# Substitutions in a nanobody designed against ribosome-binding factor A

The target is bacterial ribosome-binding factor A: MDNKNRPFKRKDRVSELIWHELGTLILREVEFENAIVTITKVELSDKLDFVKIFVSILPESQEEEALRVLNTRRPYLQSMLLRKINIRPMPTLDFRIDRGTLNAAGVERALLEK

The starting binder is this nanobody, numbered sequentially along its chain: EVQLVESGGGLVQPGGSLRLSCVGSGRTLNGFQPGWYRQAPGQEPEFLARINRNGKIKYADSVKGRFTISRDLAKSTVYLQMDYLKPEDTAVYYCNAQRSSSAPVAWGQGTQVTVSS

Backbone model:
């Protein structure tokens, strides 16, 4: 059984590429109405067919709308990401809210404590 | 990494004006998406304004027509001109800047604005 050594190295490289390039694409190509969106975690599946993109959204009341916008733009983001990374097949993007992590900027926590 | 410092807050009468400044240091704000938020006690942060990466400006409906965001990249500074201030504008005002959705958002420390007679 050799499943961890070989796919592990490629999986890590692909995850890092997706994380970096998607972060640039989202800020450049997606307009959120009243929210700030930050990628907090990227989890690529073992078969490289799906990638979970965890996002933190400020303020919390904008989470549903921001996620809707991301899902609406998913085919476009997927296409642009393929052009930049050129990984075949390109993992399907799966956007998820990251509520287990403190807000990425920490602003909401700091503001509430005042 | 960029560090942000707000200034220009204070006490003002209803109907008055204030101009907030947000100075970036450590690196230029070129390539960043700057914005302004505010928070009143017991409330979540409220978006006010930002300059998108393509140069388009977005305002929250609650301040459109009264507030104006601008920037001076040579001075690494972002401004918020606030006119026709109302008591409900009382809050701590924060600037921010984001270069990438994969990077931490830079935030200033906040500056208090109080609108009261």
């Amino acid at each position: 059984m050799d499943n961890k050594n070989r796919p592990f190295k490629r999986k890590d490289r692909v995850s890092e590429l997706i994380w970096h390039e998607l972060g640039t694409l989202i800020l450049r190509e997606v307009e959120f109405e009243n929210a700030i969106v930050t990628i907090t975690k990227v989890e690529l599946s073992d078969k490289l067919d799906f990638v979970k993109i965890f996002v933190s959204i400020l303020p919390e009341s904008q989470e549903e709308e921001a996620l809707r916008v991301l899902n609406t733009r998913r085919p476009y983001l997927q296409s642009m990401l393929l052009r930049k990374i050129n990984i075949r097949p390109m993992p399907t993007l799966d956007f998820r809210i990251d509520r287990g992590t403190l807000n990425a900027a920490g602003v909401e926590r700091a503001l509430l404590e005042k | 990494e960029v560090q942000l410092v707000e200034s220009g807050g204070g006490l003002v009468q209803p109907g008055g004006s204030l101009r907030l400044s947000c100075v970036g240091s450590g690196r230029t704000l070129n390539g960043f998406q700057p914005g302004w938020y505010r928070q009143a006690p017991g409330q979540e942060p409220e978006f006010l304004a930002r300059i998108n990466r393509n140069g388009k400006i977005k305002y929250a409906d609650s301040v459109k027509g009264r507030f104006t965001i601008s920037r001076d990249l040579a001075k690494s500074t972002v401004y918020l001109q606030m006119d026709y201030l109302k008591p409900e504008d009382t809050a701590v005002y924060y600037c921010n800047a984001q270069r990438s959705s994969s990077a931490p958002v830079a935030w200033g420390q906040g500056t208090q604005v109080t609108v009261s007679s």

Every structure here, and every verdict on whether a substitution helps, harms or preserves binding, is computed rather than measured.

## 1. Q33F + N54D + S100P

Q: Does Q33F + N54D + S100P increase, decrease or preserve predicted binding relative to the parent, the best design so far?

A: It decreases sharply, and the starting design stays. In the parent, binder Q33 in CDR1 rests on target L27, N54 in CDR2 grazes target E31, and S100 in CDR3 skims target G23, T24 and L27. The variant has no reliable pose. Aspartate may repel E31, or proline may distort CDR3, but the effects cannot be separated.

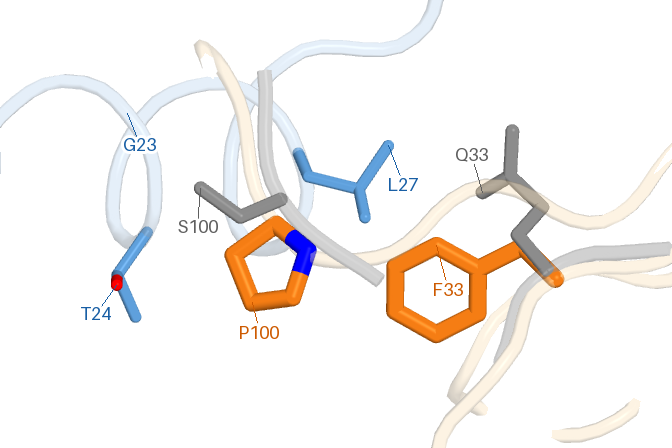
S100P and Q33F, laid onto the parent's pose near target G23, T24 and L27, with old side chains gray, new ones orange and target residues blue. Here and below, any dashes link polar atoms that lie close in one sampled model; the text follows the consensus of the predictions, so the two can differ.

## 2. N52H + N96I

Q: Would you expect N52H + N96I to destabilise the complex?

A: Yes, it is likely destabilised. Binder position 52 in CDR2 trades a hydrogen bond to target E31 for bonds to the L27 and V30 backbone and packing on R28 and E31. In CDR3, I96 packs on target I36, which N96 only brushed. However, binder W107 leaves I36, and binder R50 shifts a backbone bond from target E33 to A35. The new contacts may come at the expense of established ones.

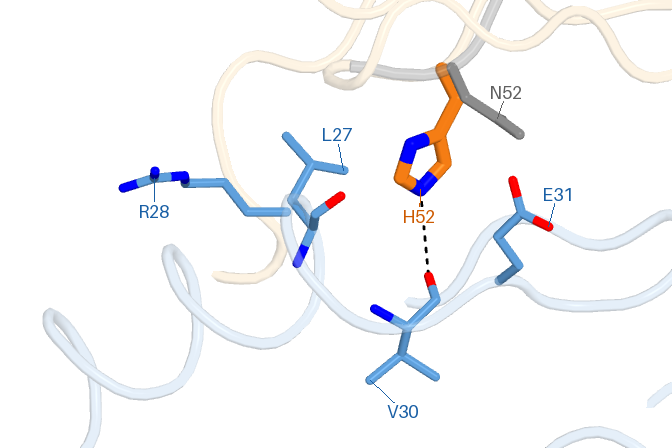
N52H beside target L27, R28, V30 and E31.

## 3. N96I + Q98F

Q: Does predicted binding rise after N96I + Q98F?

A: No, it falls steeply, with no dependable pose. The parent's N96 hardly reaches target I36, but its CDR3 neighbour Q98 lies on target L27 and hydrogen-bonds to the V37 backbone. Phenylalanine is bulkier and cannot make that bond, a plausible cost, though N96I may share the blame.

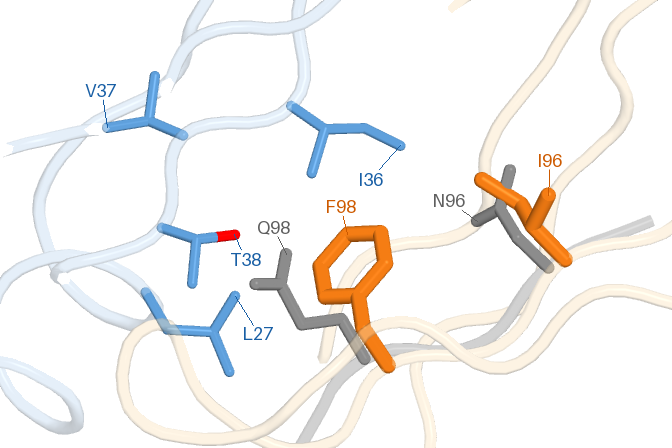
Q98F and N96I with target L27, I36, V37 and T38.

## 4. N52D + S100F + S101N

Q: Is N52D + S100F + S101N likely to harm binding?

A: Yes, likely very harmful, and the variant cannot be placed with confidence. Binder S101 in CDR3 normally nestles against target G23 and I26, pairs its backbone with G23 and I39, and bonds to the V37 backbone. Asparagine may be too large there. Aspartate at 52 also brings a like charge to its former partner, target E31, while phenylalanine adds bulk at the lightly engaged position 100.

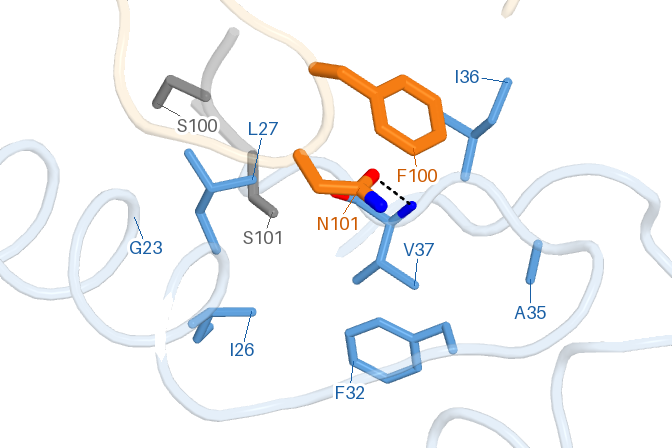
S101N and S100F among target residues including G23, I26, L27 and V37.

## 5. R50D + R99N + S102I

Q: Is the R50D + R99N + S102I variant predicted to bind more tightly than the parent?

A: No, predicted binding is far weaker, and no convincing pose emerges. Binder R50 in CDR2 donates hydrogen bonds to the backbone of target F32 and E33, which a short, negative aspartate is ill suited to replace. In CDR3, isoleucine may crowd the spot where S102 touches target W19 and bonds to the W19 and G23 backbone. Binder R99 has only a glancing contact with target L27 to lose.

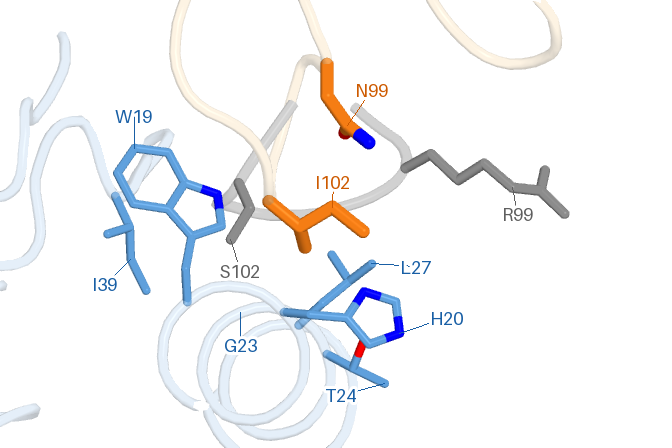
S102I and R99N near target W19, H20, G23 and L27.

## 6. R50H + Q98L + S101D

Q: What is the expected binding outcome of R50H + Q98L + S101D?

A: Probably greatly diminished binding, with no trustworthy pose. All three original side chains bond to target backbone: R50 to F32 and E33, and Q98 and S101 to V37. Histidine has less reach, leucine has no polar group, and aspartate puts a charge into the close contact with target G23 and I26. Any of these could be responsible.

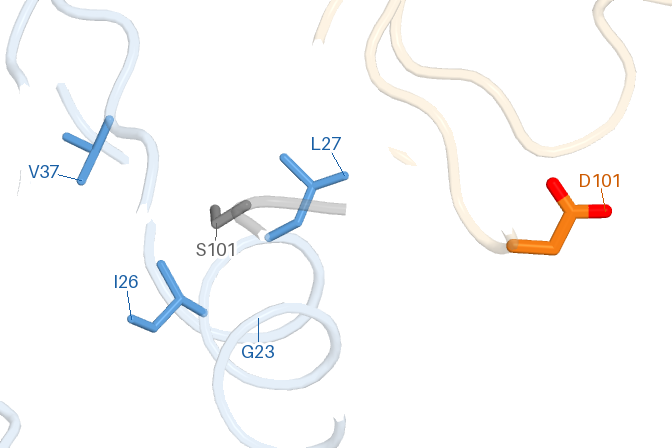
S101D laid onto the parent's pose, with target G23, I26, L27 and V37.

## 7. R50K + S100Q

Q: How would you classify the effect of R50K + S100Q on predicted binding?

A: Decreased. Binder K50 forms a salt bridge with target E31 in place of arginine's bonds to the F32 and E33 backbone. Binder Q100 reaches further than serine, bonding to target H20 and T24. Meanwhile, binder Q98 and S101 both lose the target V37 backbone, S101 bonding to the L27 backbone instead, and binder Q39 leaves target L111. The new polar contacts apparently do not repay these losses.

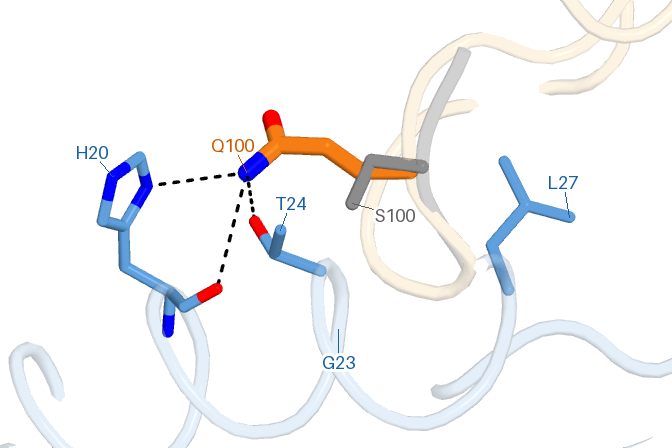
S100Q with target H20, G23, T24 and L27.

## 8. S102G

Q: Would you expect S102G to make the complex less stable?

A: Yes, it is likely much less stable, and no pose is well supported. This single substitution removes the side chain that packs on target W19 and bonds to the W19 and G23 backbone. Glycine also makes a loop more flexible, so the cost may reflect both lost contact and a looser CDR3.

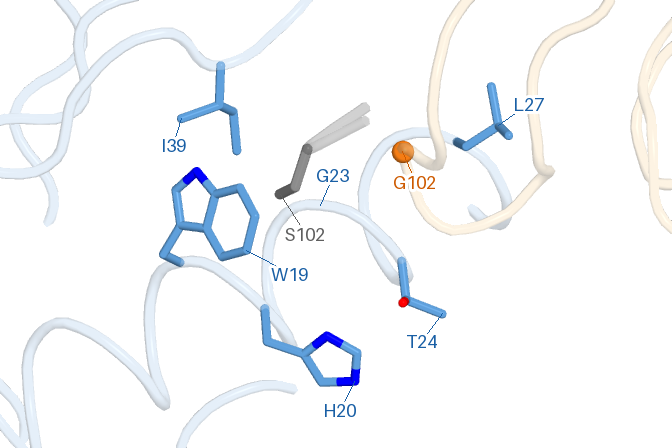
S102G laid onto the parent's pose, near target W19, H20 and G23.

## 9. K58R + A103Y

Q: Does modelled binding go up after K58R + A103Y?

A: Yes, it rises, and this variant becomes the parent. Binder R58 in CDR2 keeps lysine's packing and salt bridge with target E33, and its broader charged group adds a bond to that residue's backbone. In CDR3, A103 skimmed target T38, and Y103 skims both T38 and H20. Binder S102 swaps packing on target W19 for a bond to it through its own backbone. Neither substitution can be credited alone.

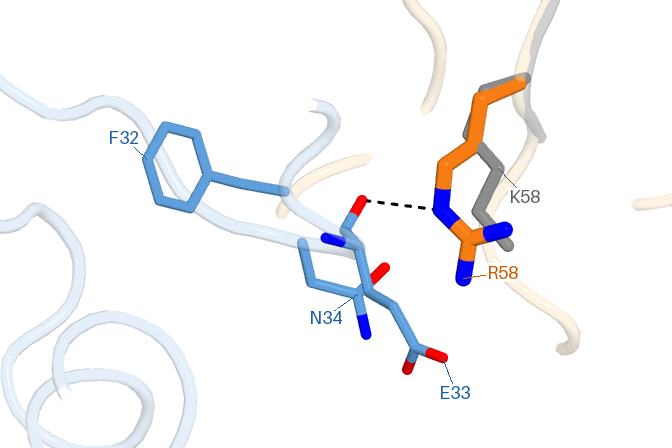
K58R beside target F32, E33 and N34.

## 10. R58Y + R99N + S100A

Q: Is R58Y + R99N + S100A likely to be detrimental to binding?

A: Yes, likely severely so, and the pose becomes uncertain. Tyrosine cannot keep binder R58's salt bridge with target E33. Binder R99 and S100 only skirt the target helix around L27, though they may help shape CDR3. The parent's contacts do not show which change matters.

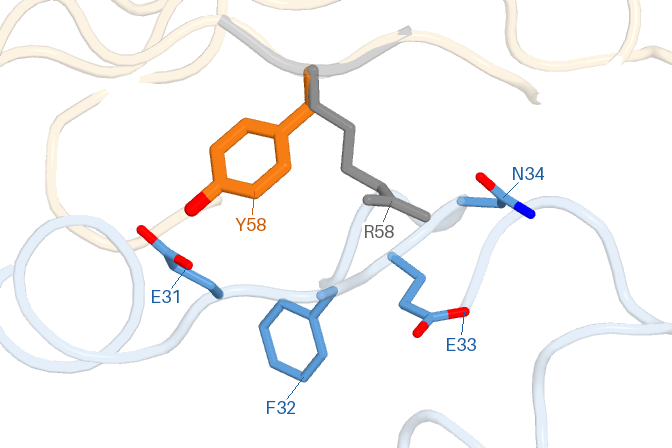
R58Y laid onto the parent's pose, with target E31, F32, E33 and N34.

## 11. R99L

Q: Is the R99L variant expected to bind more tightly than the parent?

A: No, predicted binding is essentially unchanged, so the parent stays. Arginine and leucine alike make only marginal contact with target L27, and binder R50 loses its bond to the target E33 backbone without evident penalty. Position 99 seems not to need a charge.

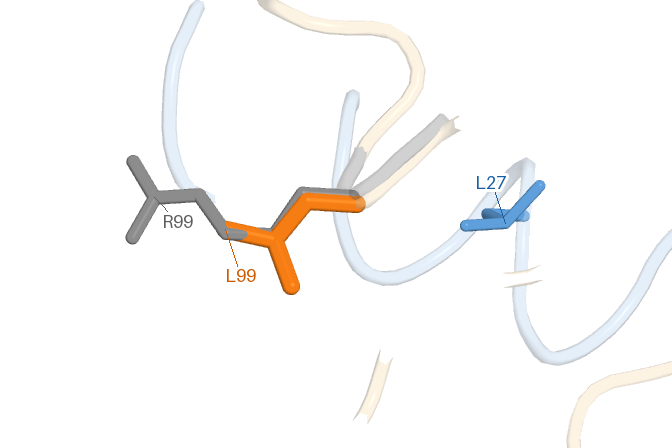
R99L next to target L27.

## 12. S101A

Q: What binding outcome would you expect from S101A?

A: Probably improved binding, and S101A is carried forward. Alanine keeps the backbone pairing with target G23 and I39 and the packing on G23 and I26, while giving up serine's bond to the V37 backbone. Binder Q33 also loses contact with target L27, and binder S102 its bond to G23. A gain despite these losses suggests that this snug, largely nonpolar site prefers a methyl group to a hydroxyl that must shed its water.

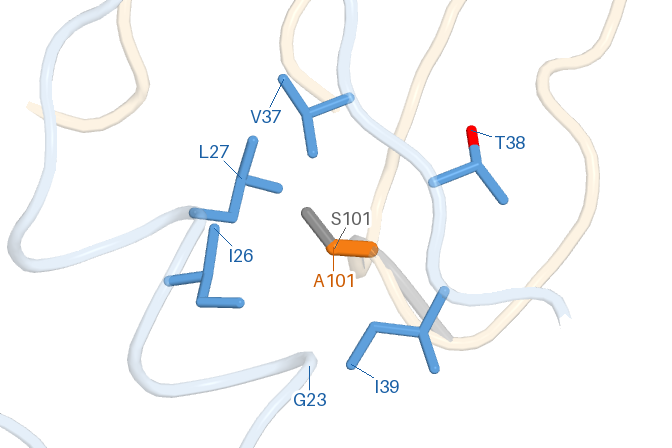
S101A among target G23, I26, V37 and I39.

## 13. R99L + S102A + V105P

Q: Is predicted binding increased, decreased or unchanged by R99L + S102A + V105P?

A: Increased, and all three enter the parent. Binder A102 gives up serine's side-chain bonds to the target W19 and H20 backbone, but keeps its own backbone bond to W19 and packs against it. P105, like valine, lies on target I36 and may stiffen CDR3. Binder Q33, S100 and P104 gain contacts with target L27, T24 and T38, respectively. L99 still only grazes L27 and was neutral alone, so the other two substitutions are the likelier contributors.

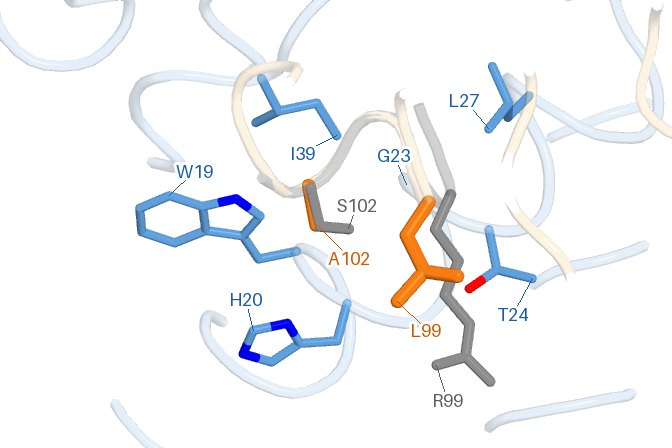
S102A and R99L near target W19, H20, G23 and L27.

## 14. P34L + R53W + L99I

Q: Would you expect P34L + R53W + L99I to destabilise the complex?

A: No, it is likely stabilised, and this variant is the new parent. Binder R53 in CDR2 lay on target L27, whereas W53 packs on target R28 and bonds to its backbone. An aromatic ring suits an arginine neighbour and removes a positive charge from its vicinity. That is the clearest gain in contacts, though it is not isolated: binder position 34 in CDR1 has no lasting target contact before or after, and I99 remains at the fringe of L27. Binder E44 loses a bond to the target S61 backbone.

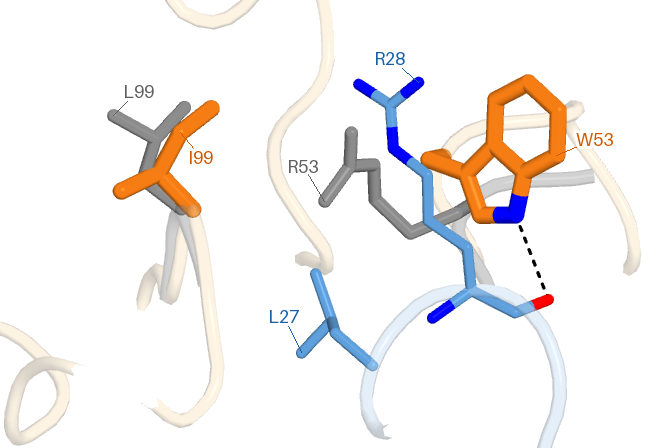
R53W and L99I with target L27 and R28.

## 15. R58S

Q: Does predicted binding rise after R58S?

A: No, it stays about flat, and R58 is retained. Serine loses the salt bridge, backbone bond and packing with target E33, and binder P45 comes away from target L111. The E33 contacts therefore look dispensable in this parent, perhaps because water competes well for an exposed charge pair.

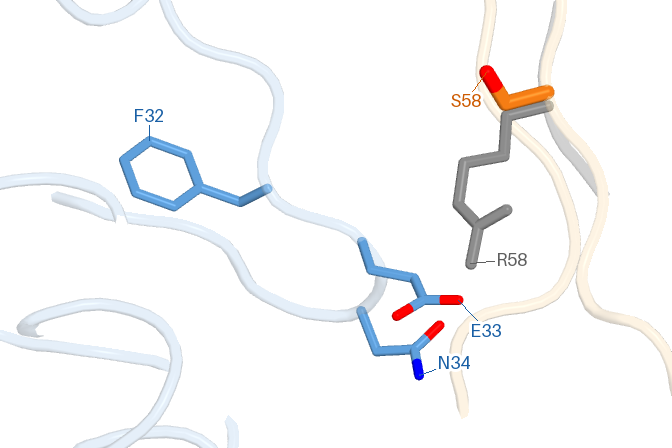
R58S beside target F32, E33 and N34.

## 16. G31L + R50Y + A102G

Q: Is G31L + R50Y + A102G likely to hurt binding?

A: Yes, likely harmful. Binder Y50 merely brushes target E31, F32 and E33, without arginine's backbone bonds. G102 keeps the backbone bond to target W19 but loses the packing, echoing the earlier cost of glycine there. In CDR1, L31 touches target R28 as faintly as glycine did. Binder W53 also loses its bond to R28, and binder P45 its contact with target L111, so the damage may be shared.

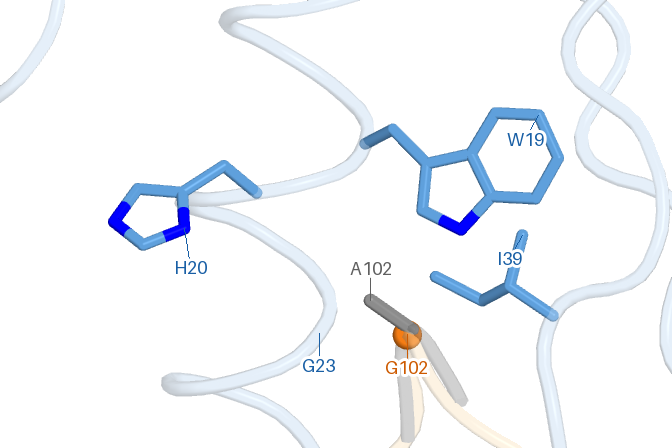
A102G with target W19, H20, G23 and I39.

## 17. N96D + A101V + P105M

Q: Is the N96D + A101V + P105M variant modelled to bind more tightly than the parent?

A: No, predicted binding is much weaker. Binder V101 keeps alanine's contacts and adds packing on target L27, V37 and I39. M105 still rests on target I36, which position 96, now charged, still only grazes. Binder E44 and R50 gain contacts with target S61 and A35, but binder Y94, P104 and W107 lose target L111, T38 and I36, respectively. Valine may wedge the surfaces apart, although the new charge or the lost proline could also matter.

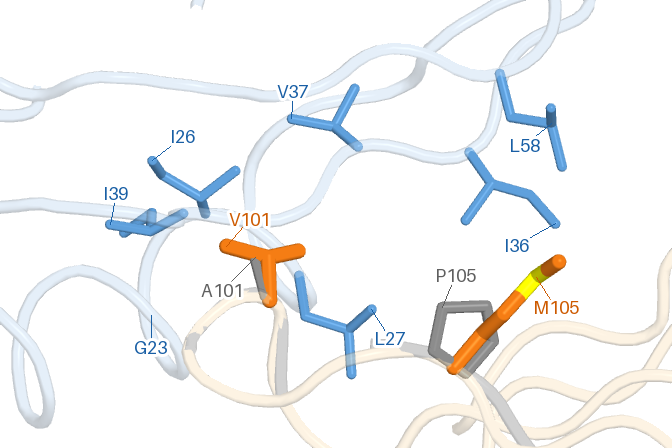
A101V and P105M among target residues including G23, I26, I36, V37 and I39.

## 18. R58K + Y103S

Q: What is the expected effect of R58K + Y103S on binding?

A: Probably little change, and the parent is kept. Binder K58 preserves the salt bridge and packing with target E33 but not the backbone bond. In this parent, Y103 packs on and bonds to target H20, while S103 only skims T38. Binder S100 loses a bond to target G23, and binder E44 regains one to the target S61 backbone. Neither arginine at 58 nor tyrosine at 103 seems essential in this setting.

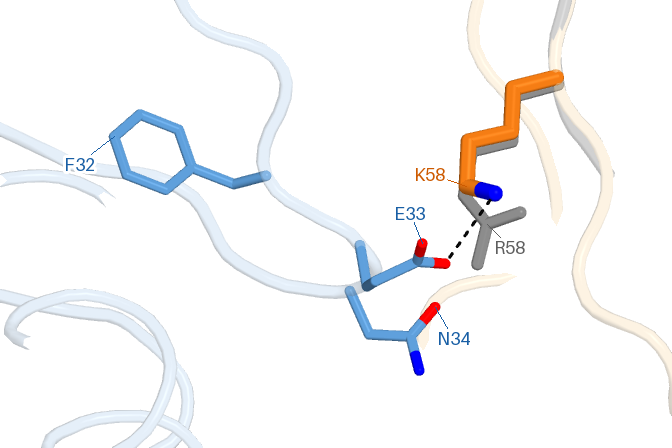
R58K beside target F32, E33 and N34.

## 19. N52H + W53Y + R58N

Q: How would you classify the predicted effect of N52H + W53Y + R58N on binding?

A: Roughly unchanged, so the parent stands. Binder N52, by now only grazing target E31, becomes a histidine that packs on target R28 and bonds to the L27 backbone. Y53 keeps an aromatic ring on R28 without tryptophan's backbone bond, and N58 lets go of target E33. Binder E44 gains bonds to the target E60 and S61 backbone, while binder P45 leaves target L111. The gains and losses may simply offset each other.

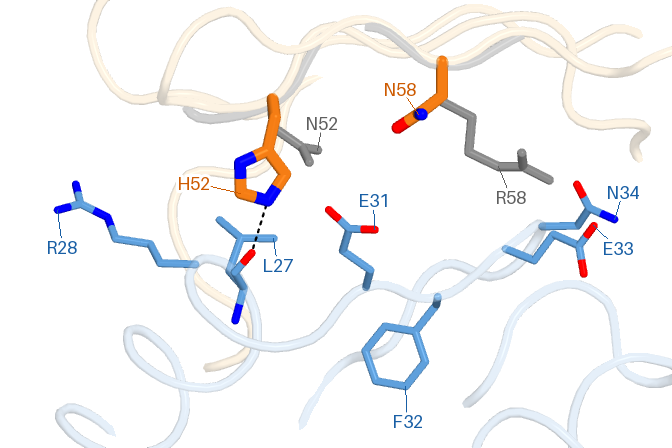
R58N and N52H near target L27, R28, E31 and E33.

## What the predictions favor for this target

The best design is variant 14, which carries P34L + R53W + K58R + R99I + S101A + S102A + A103Y + V105P and is predicted to bind far better than the start, with a confidently modelled interface: EVQLVESGGGLVQPGGSLRLSCVGSGRTLNGFQLGWYRQAPGQEPEFLARINWNGKIRYADSVKGRFTISRDLAKSTVYLQMDYLKPEDTAVYYCNAQISAAYPPAWGQGTQVTVSS

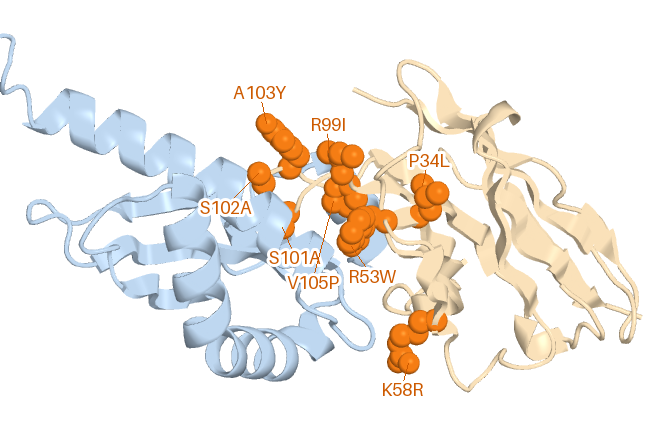
The final complex, with the target pale blue, the binder pale orange and side chains that differ from the start as orange spheres.

The predictions favor small side chains where CDR3 meets the target's helix and strand. Binder A101 fits against target G23 and I26 and pairs its backbone with G23 and I39, while A102 rests on target W19. Alanine at 101 is the only improvement traced to a single substitution. Glycine at 102 is best avoided, and larger residues at either position appear only in variants that fare far worse.

They also favor keeping binder R50 and Q98, whose long polar side chains reach the target backbone at F32 and E33, and at V37. Every variant replacing either loses ground, though always with other substitutions present. Around them, the preferred design places an aromatic ring at binder 53 against target R28 and covers nonpolar surface: binder Y37, P105 and W107 on target I36, and binder P45, Y94 and W107 on target L111.

Binder positions 58, 99 and 103 look more forgiving, and the salt bridge to target E33 appears optional. Overall, the predictions favor a close fit with preserved backbone hydrogen bonds, and disfavor added bulk or charge that disturbs that fit, even when it brings new contacts.